Engineer: Which surface does this minibinder cover on its target, a TlpA family protein disulfide reductase from Odoribacteraceae?

The target sequence is MKKWLIIFSLLCPVMGVAQMKAGLVPVRDTAELKVGDRVPNFVFRDTANREVSLKQFRGKYVVIDVWASWCYPCKQEFPTLTKLAERYKEKKIVFVSLSCDTEEQRWRNELWWGKMRGNQWWIAGDESSMIAFRVRAIPRLILLDKKGRIVDLKLPKPSDSRFEKMLEDLKGM

The starting binder is SILDELAKVKDKSDKATVKKGADELLAYAKKNPDHPNIKDMRELYDLLDYALGPSPPPEIYKAIREKAKELKKLMEANQ

Predicted starting complex, target first:
Amino acid sequence: MKKWLIIFSLLCPVMGVAQMKAGLVPVRDTAELKVGDRVPNFVFRDTANREVSLKQFRGKYVVIDVWASWCYPCKQEFPTLTKLAERYKEKKIVFVSLSCDTEEQRWRNELWWGKMRGNQWWIAGDESSMIAFRVRAIPRLILLDKKGRIVDLKLPKPSDSRFEKMLEDLKGM
Amino acid sequence: SILDELAKVKDKSDKATVKKGADELLAYAKKNPDHPNIKDMRELYDLLDYALGPSPPPEIYKAIREKAKELKKLMEANQ
């Protein structure tokens, strides 16, 4: 393994996302979410530029993977996430890949490189969800229950052995 | 060549060169998706994209230089 891959295996700060939105949204009025809260109806965009929201997944657990194209540690988790999504495809759980890239083209470039499928969503310049979840570094994994309430704001990374164990312990999955 | 330029990047003041390199590398990869070095092209692209993100680690520029030199050698070997 090359030494620069080791250096890059940690978290990536998300300062650019907030700074690219600088002055556009007053952050002082955004309620911070905590475990047990129902997630507000944030609006995201899919690859066909359609509006999508997490409320469509009521009745299923939701794993949200927050990433950006520039996040090397995030991309190291993609093979594991792909495998888990396939393994659990018949269970009451869905995986949402949520890019916080500030530029649409950078998100789409990574979708091309990775041949990425499934629920590939983008914040599309609206940082309200990132502020509400307090996403200050990525990768960030968030777990919602079947009613859209937050079970965990900061899951271990998918390649950690604890991740799949936590999913197997979910009731009614 | 863009690989020669990337072999000389030092810090965030080289952002324009890094962006040019990422754009050109992606364009080339899209035209040559079966290139024998496509995985090495992706590795360099990922480093370039990381350097274009917020707060890249300073070590990224050494990694870019080293990967650009490596990729140049690989492409010359396949000619």
């Amino acid at each position: 393994m090359k030494k620069w891959l080791i250096i890059f295996s940690l978290l990536c700060p998300v300062m650019g996302v907030a700074q690219m939105k600088a002055g556009l949204v007053p952050v002082r009025d955004t309620a911070e979410l905590k475990v047990g809260d129902r997630v507000p109806n944030f609006v995201f965009r899919d690859t066909a530029n359609r509006e999508v929201s997490l409320k469509q997944f009521r009745g299923k657990y939701v794993v949200i993977d927050v990433w950006a194209s520039w996040c090397y540690p995030c991309k190291q988790e993609f093979p594991t996430l792909t495998k888990l999504a396939e393994r659990y495809k018949e269970k009451k759980i869905v995986f949402v890949s949520l890019s916080c890239d500030t530029e649409e083209q950078r998100w789409r470039n990574e979708l091309w490189w990775g041949k990425m499928r499934g629920n590939q969503w983008w914040i599309a310049g609206d940082e309200s969800s990132m502020i509400a979840f307090r996403v200050r570094a990525i990768p960030r994994l968030i777990l919602l229950d079947k009613k859209g309430r937050i079970v965990d704001l900061k899951l271990p990374k998918p390649s950690d052995s604890r991740f799949e164990k936590m999913l197997e312990d979910l009731k009614g999955m | 060549s863009i690989l020669d330029e990337l072999a000389k990047v030092k810090d965030k003041s080289d952002k324009a060169t890094v962006k040019k390199g990422a754009d050109e590398l992606l364009a080339y990869a899209k035209k040559n998706p079966d290139h024998p070095n496509i995985k090495d092209m992706r590795e360099l692209y990922d480093l370039l994209d990381y350097a274009l993100g917020p707060s890249p680690p300073p070590e990224i520029y050494k990694a870019i230089r080293e990967k650009a030199k490596e990729l140049k050698k690989l492409m010359e070997a396949n000619q």

Analyst: It covers a helix bearing the target's Trp112, Trp113, Arg106, Asn109 and Glu110, and a neighboring stretch from Ser69 to Lys75. All structures and binding outcomes here are computed, not measured.

Engineer: The first step changes binder Leu26 to Lys and Glu70 to Pro. The leucine rests against target Asn109, Trp112 and Trp113, while the glutamate has no lasting contact. What happens?

Analyst: The design ranks far lower, and no reliable complex emerges. A charge among the tryptophans or a proline within a helix could be responsible.

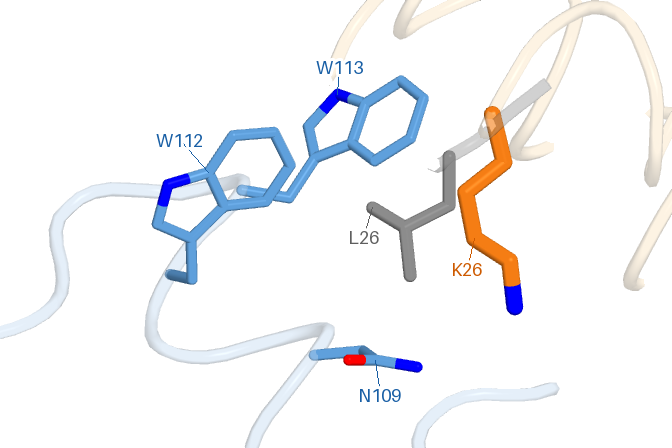
Leu26 to Lys, with the old side chain gray, the new one orange, and target Asn109, Trp112 and Trp113 blue. Dashes in these pictures mark polar contacts in a single prediction; the text follows the consensus of the predictions, so the two can differ.

Engineer: What about Ile38 to Val, where the isoleucine lies against target Trp113?

Analyst: Predicted binding is essentially unchanged, so the starting design stays. Valine only grazes the ring, suggesting that a smaller hydrophobic group suffices.

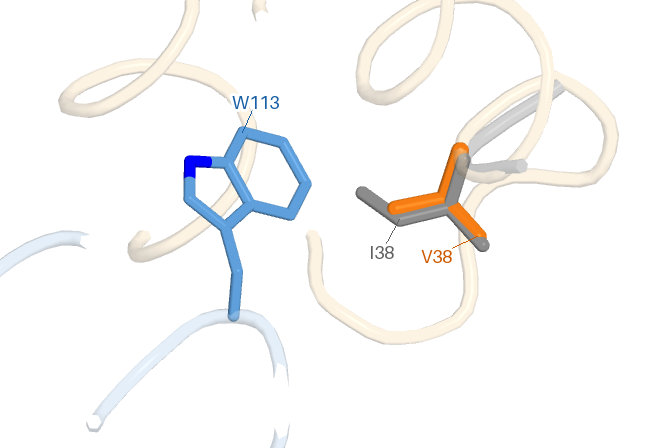
Ile38 to Val beside target Trp113.

Engineer: And Arg42 to Lys with Pro54 to Ile? The arginine pairs with target Glu110, leans on Trp113 and hydrogen-bonds to its backbone. The loop proline touches target Val14, Met15 and Trp70.

Analyst: The modelled interaction gets much weaker. The binder shifts and isoleucine finds no stable partner. Lysine keeps the salt bridge but loses the backbone bond and sits near the target's like-charged Lys75. Either replacement could contribute.

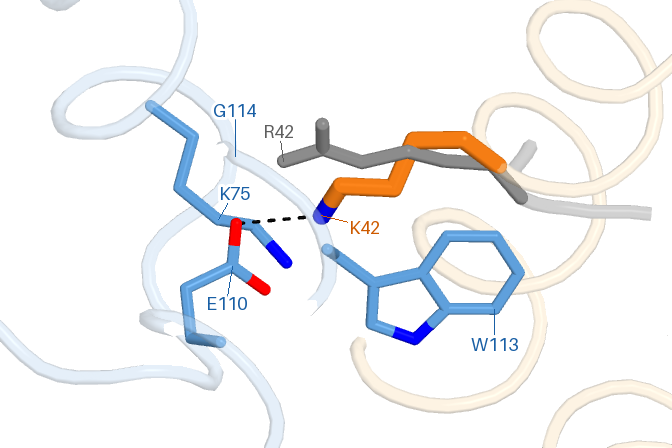
Arg42 to Lys with target Lys75, Glu110 and Trp113.

Engineer: How does Pro54 to Leu fare alone, starting from those same proline contacts?

Analyst: It is predicted to bind far worse. Leucine keeps none of them, and the binder moves, costing its Arg42 and Asp49 their hydrogen bonds to the target backbone. Proline's rigid ring probably shapes the loop to fit.

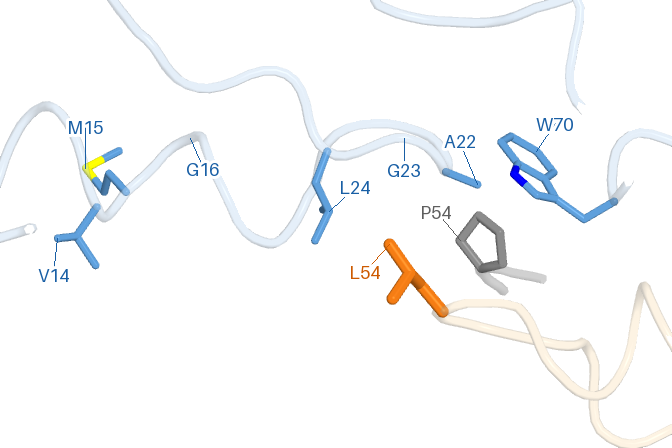
Pro54 to Leu with target Val14, Met15 and Trp70.

Engineer: Suppose Pro54 to Phe, at that patch, comes with Glu59 to Tyr, at a helix position lacking steady contacts.

Analyst: The predicted effect is strongly negative. Neither new ring settles on the target, and the binder is displaced. Hydrophobic bulk apparently cannot stand in for proline.

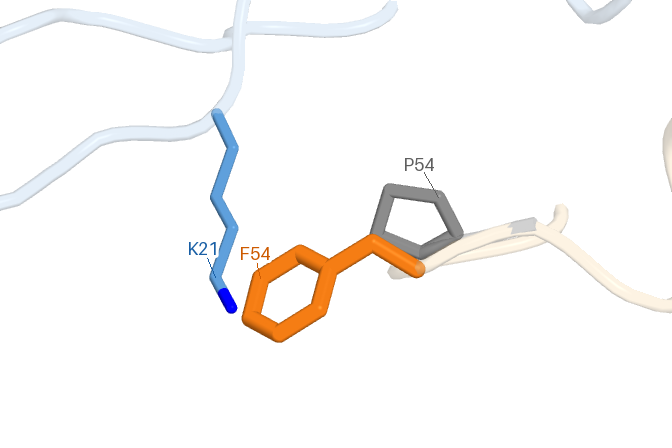
Pro54 to Phe with target Lys21, the old binder laid onto the new pose.

Engineer: What of Arg42 to Lys with Pro54 to Arg, changing residues that meet target Glu110 and Trp70, respectively?

Analyst: This ranks far lower. Lysine again misses the backbone bond, position 54 disengages, and the shifted binder loses hydrogen bonds to target Asn109 and Ser69. Losing proline may be enough to explain it.

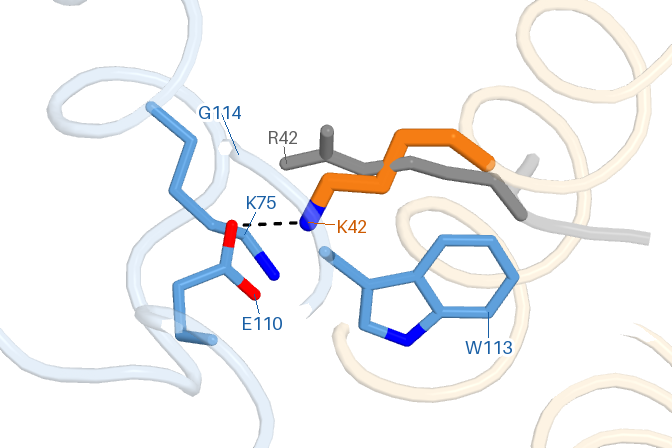
Arg42 to Lys among target Lys75, Glu110 and Trp113.

Engineer: Next is Tyr50 to Arg, in the third helix. The tyrosine touches target Cys12 and Tyr72.

Analyst: That is predicted to improve binding, and it becomes the best design so far. Arginine lies against target Trp70, while binder Asp49 stops packing there. A positive side chain can interact favorably with an aromatic ring, which may explain the gain.

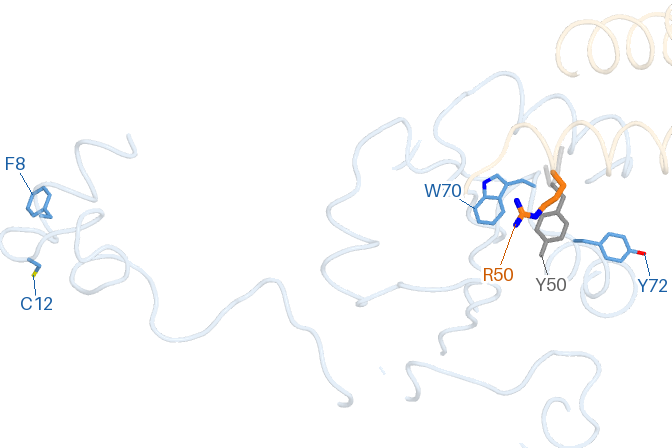
Tyr50 to Arg with target Cys12, Trp70 and Tyr72.

Engineer: From there, how do Ile38 to Lys and Asp49 to Thr do? The isoleucine meets target Trp113. The aspartate hydrogen-bonds to target Ser69 and the Trp70 backbone, and pairs with Arg106.

Analyst: The design is predicted to bind worse. Lysine approaches the target's positive Lys115, and threonine merely brushes the surface. Repulsion and lost polar bonds are both plausible causes.

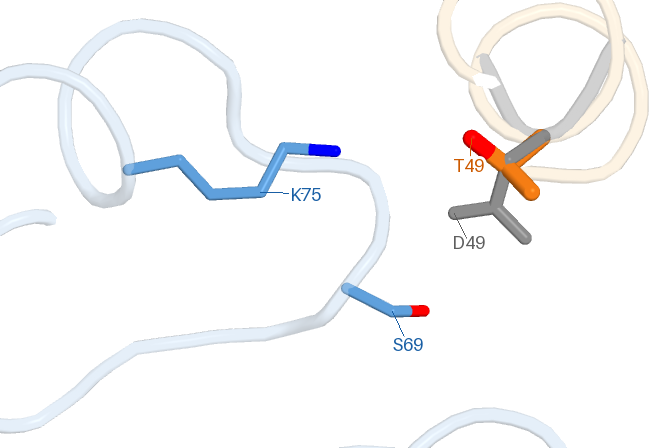
Asp49 to Thr with target Ser69 and Lys75, the old binder laid onto the new pose.

Engineer: Consider Lys30 to Ala with Arg50 to Gln. The old residues rest on target Trp112 and Trp70, respectively.

Analyst: The modelled interaction gets weaker. Alanine still reaches Trp112, but glutamine moves to target Tyr72, and binder Asp49 loses its bond to the Trp70 backbone. Neither replacement can be singled out.

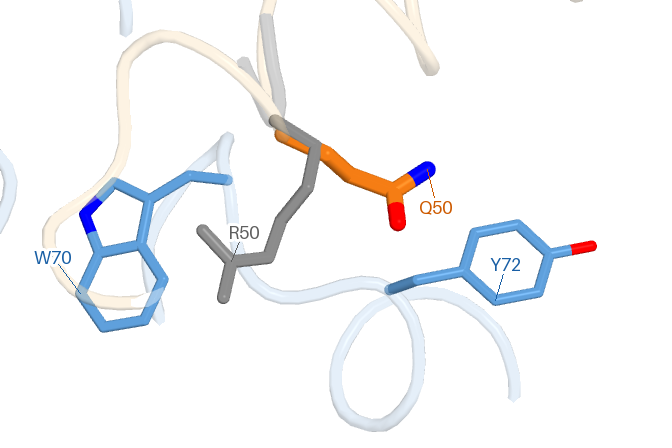
Arg50 to Gln with target Trp70 and Tyr72.

Engineer: And Arg42 to Val with Asp49 to Gln, where the old residues form salt bridges with target Glu110 and Arg106?

Analyst: Together they are predicted to impair binding severely. Valine still touches target Trp113, and glutamine hydrogen-bonds to Ser69 and Arg106. However, both salt bridges vanish, as does binder Tyr45's bond to target Asn109, and those losses likely add up.

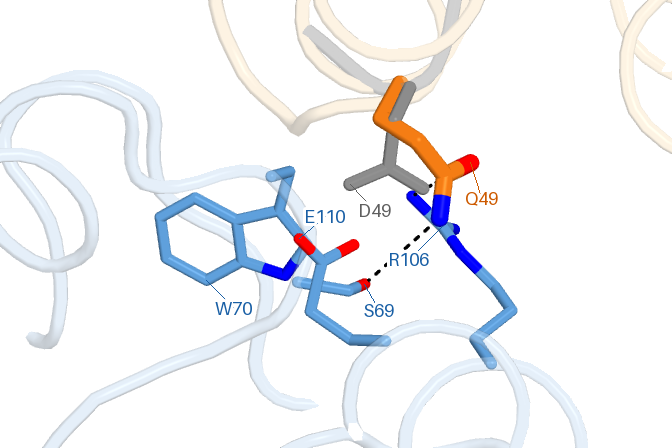
Asp49 to Gln with target Ser69, Trp70 and Arg106, the old binder laid onto the new pose.

Engineer: What about Lys30 to Gln with Arg50 to Val, again replacing the partners of target Trp112 and Trp70?

Analyst: This ranks higher, and both replacements carry forward. Glutamine stays on Trp112, while valine meets target Phe8. Binder Asp49 trades its hydrogen bonds to target Ser69 and Trp70 for a salt bridge with Lys75. Hydrophobic contact may help, but like charges also draw closer, so the contacts give no clear explanation.

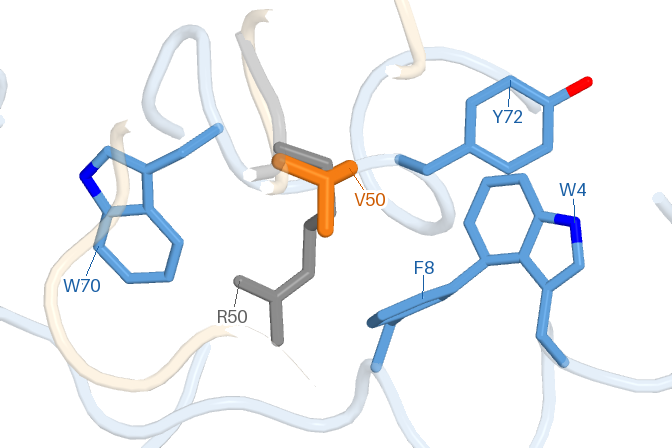
Arg50 to Val with target Phe8, Trp70 and Tyr72, the old binder laid onto the new pose.

Engineer: Now Pro54 to Ala with Ile60 to Tyr. Here proline sits on target Trp70, and isoleucine skims Phe8.

Analyst: The pair is predicted to bind much worse. Neither new residue holds a contact, and the binder shifts, pulling its Ile38 off target Trp113. This again suggests that the loop depends on proline.

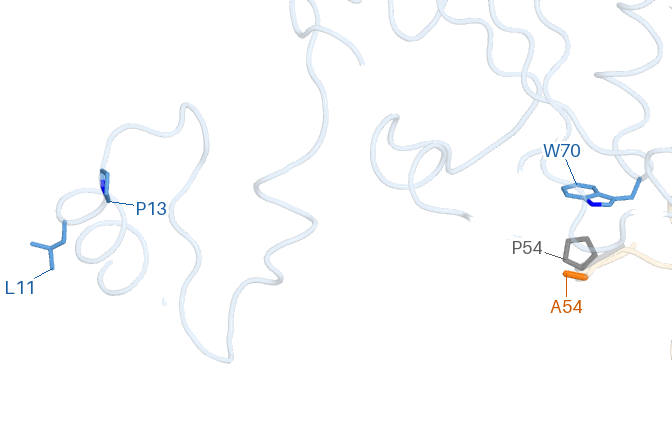
Pro54 to Ala with target Leu11, Pro13 and Trp70.

Engineer: How about Tyr45 to His? The tyrosine hydrogen-bonds to target Asn109 and lies against Trp113.

Analyst: It ranks about level, so tyrosine stays. Histidine both touches and hydrogen-bonds to Trp113, perhaps offsetting the lost Asn109 bond.

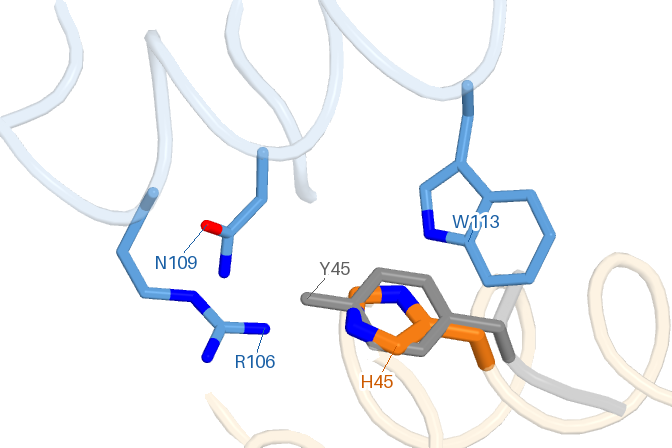
Tyr45 to His with target Asn109 and Trp113.

Engineer: And Ile60 to Leu, at the glancing contact with target Phe8?

Analyst: The predicted effect is neutral, and the replacement is not kept. Leucine touches Phe8 just as lightly, as might be expected of a similar residue at the rim.

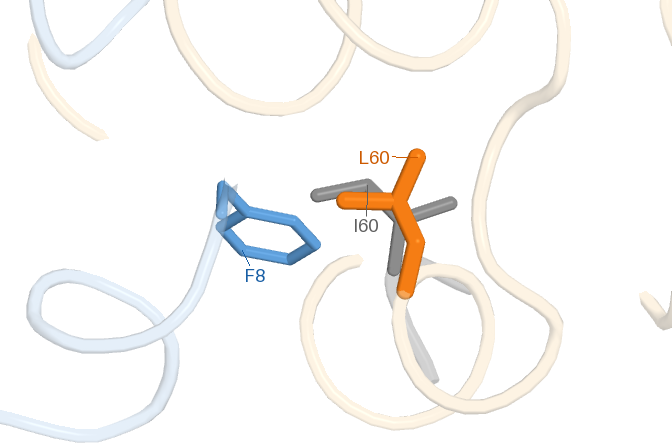
Ile60 to Leu beside target Phe8.

Engineer: What does Ile38 to Ser do, given isoleucine's contact with target Trp113?

Analyst: It is predicted to impair binding. Serine hardly reaches the ring. Since that also holds for the tolerated valine, the difference may lie in serine's polarity.

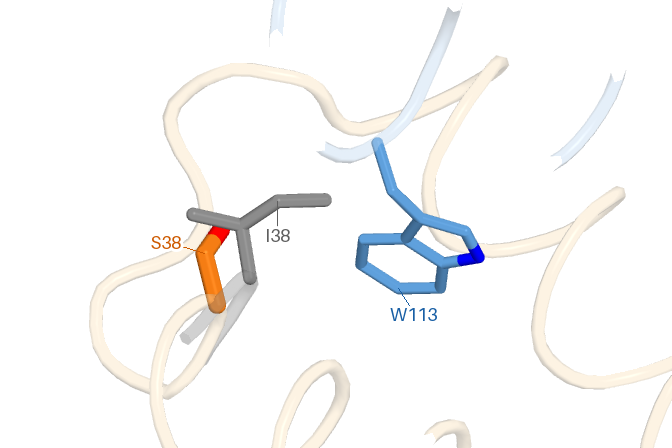
Ile38 to Ser beside target Trp113.

Engineer: Take Leu26 to Thr with Tyr45 to Gln. Both old residues contact target Asn109 and Trp113, and leucine also meets Trp112.

Analyst: The modelled interaction gets stronger, making this the best design so far. Both new residues touch Trp113, and threonine hydrogen-bonds to it. The binder shifts, and its Lys19 and Asp23 form salt bridges with target Glu103 and Arg106, while binder Asp49 and Leu52 lose their bonds to Arg106. The gain may come from this rearrangement, and neither replacement earns sole credit.

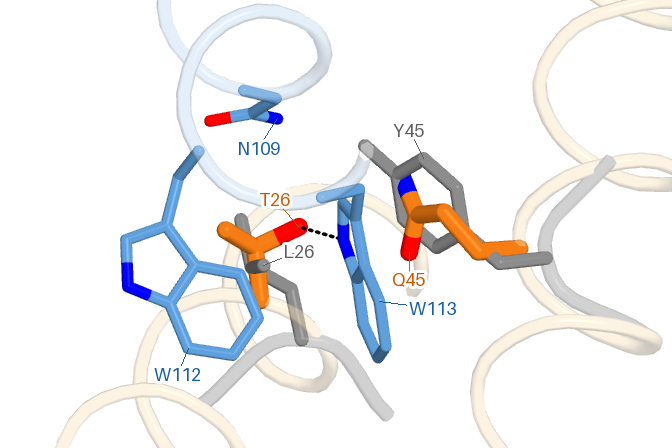
Leu26 to Thr and Tyr45 to Gln with target Asn109, Trp112 and Trp113.

Engineer: What follows from Thr26 to His with Arg42 to Met? Threonine hydrogen-bonds to target Trp113, and arginine touches that ring while pairing with Glu110.

Analyst: The design ranks far lower. Its placement is too uncertain to read contacts from, though crowding by histidine or losing the arginine's charge could be the cause.

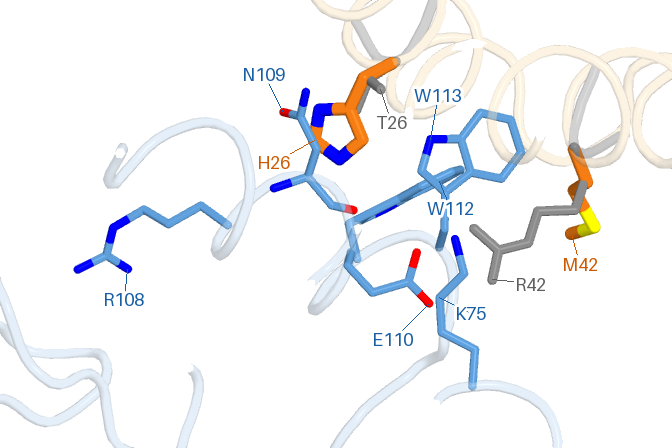
Thr26 to His and Arg42 to Met with target Asn109, Glu110 and Trp113, the variant laid onto the earlier design's pose.

Engineer: Which design is best overall?

Analyst: The one carrying Leu26 to Thr, Lys30 to Gln, Tyr45 to Gln and Tyr50 to Val. It is predicted to bind far better than the start, with a confidently modelled interface.

Its sequence is SILDELAKVKDKSDKATVKKGADELTAYAQKNPDHPNIKDMRELQDLLDVALGPSPPPEIYKAIREKAKELKKLMEANQ

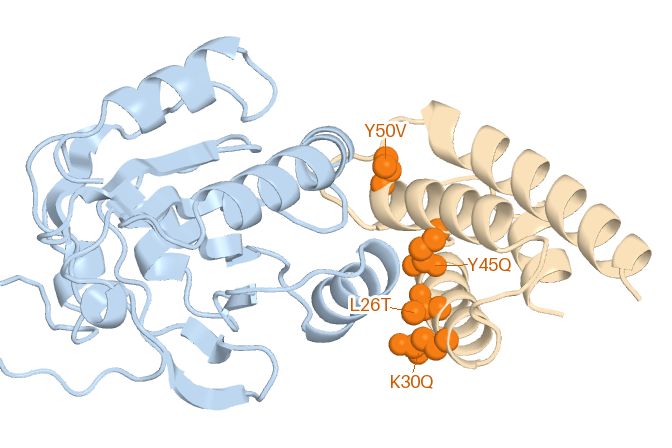
The final complex, with the target pale blue, the binder pale orange, and side chains that differ from the start as orange spheres.

Engineer: So what does this target want from a binder?

Analyst: The predictions favor surrounding target Trp113 with binder Thr26, Ala29, Arg42, Gln45 and a hydrophobic residue at 38, while Gln30 covers target Trp112. They also favor complementary charges, with binder Lys19, Asp23 and Arg42 facing target Glu103, Arg106 and Glu110, and binder Asp46 and Asp49 facing target Lys75. Those pairings rest on modelled contacts, since no step isolates them. Binder Val50 makes no steady contact in the final complex, so its role is uncertain.

The clearest preference is for binder Pro54 against target Trp70, as every design replacing it ranks far lower. The predictions also argue against serine at binder position 38 and, from paired replacements only, against lysine or histidine at 26 and giving up Arg42 or Asp49.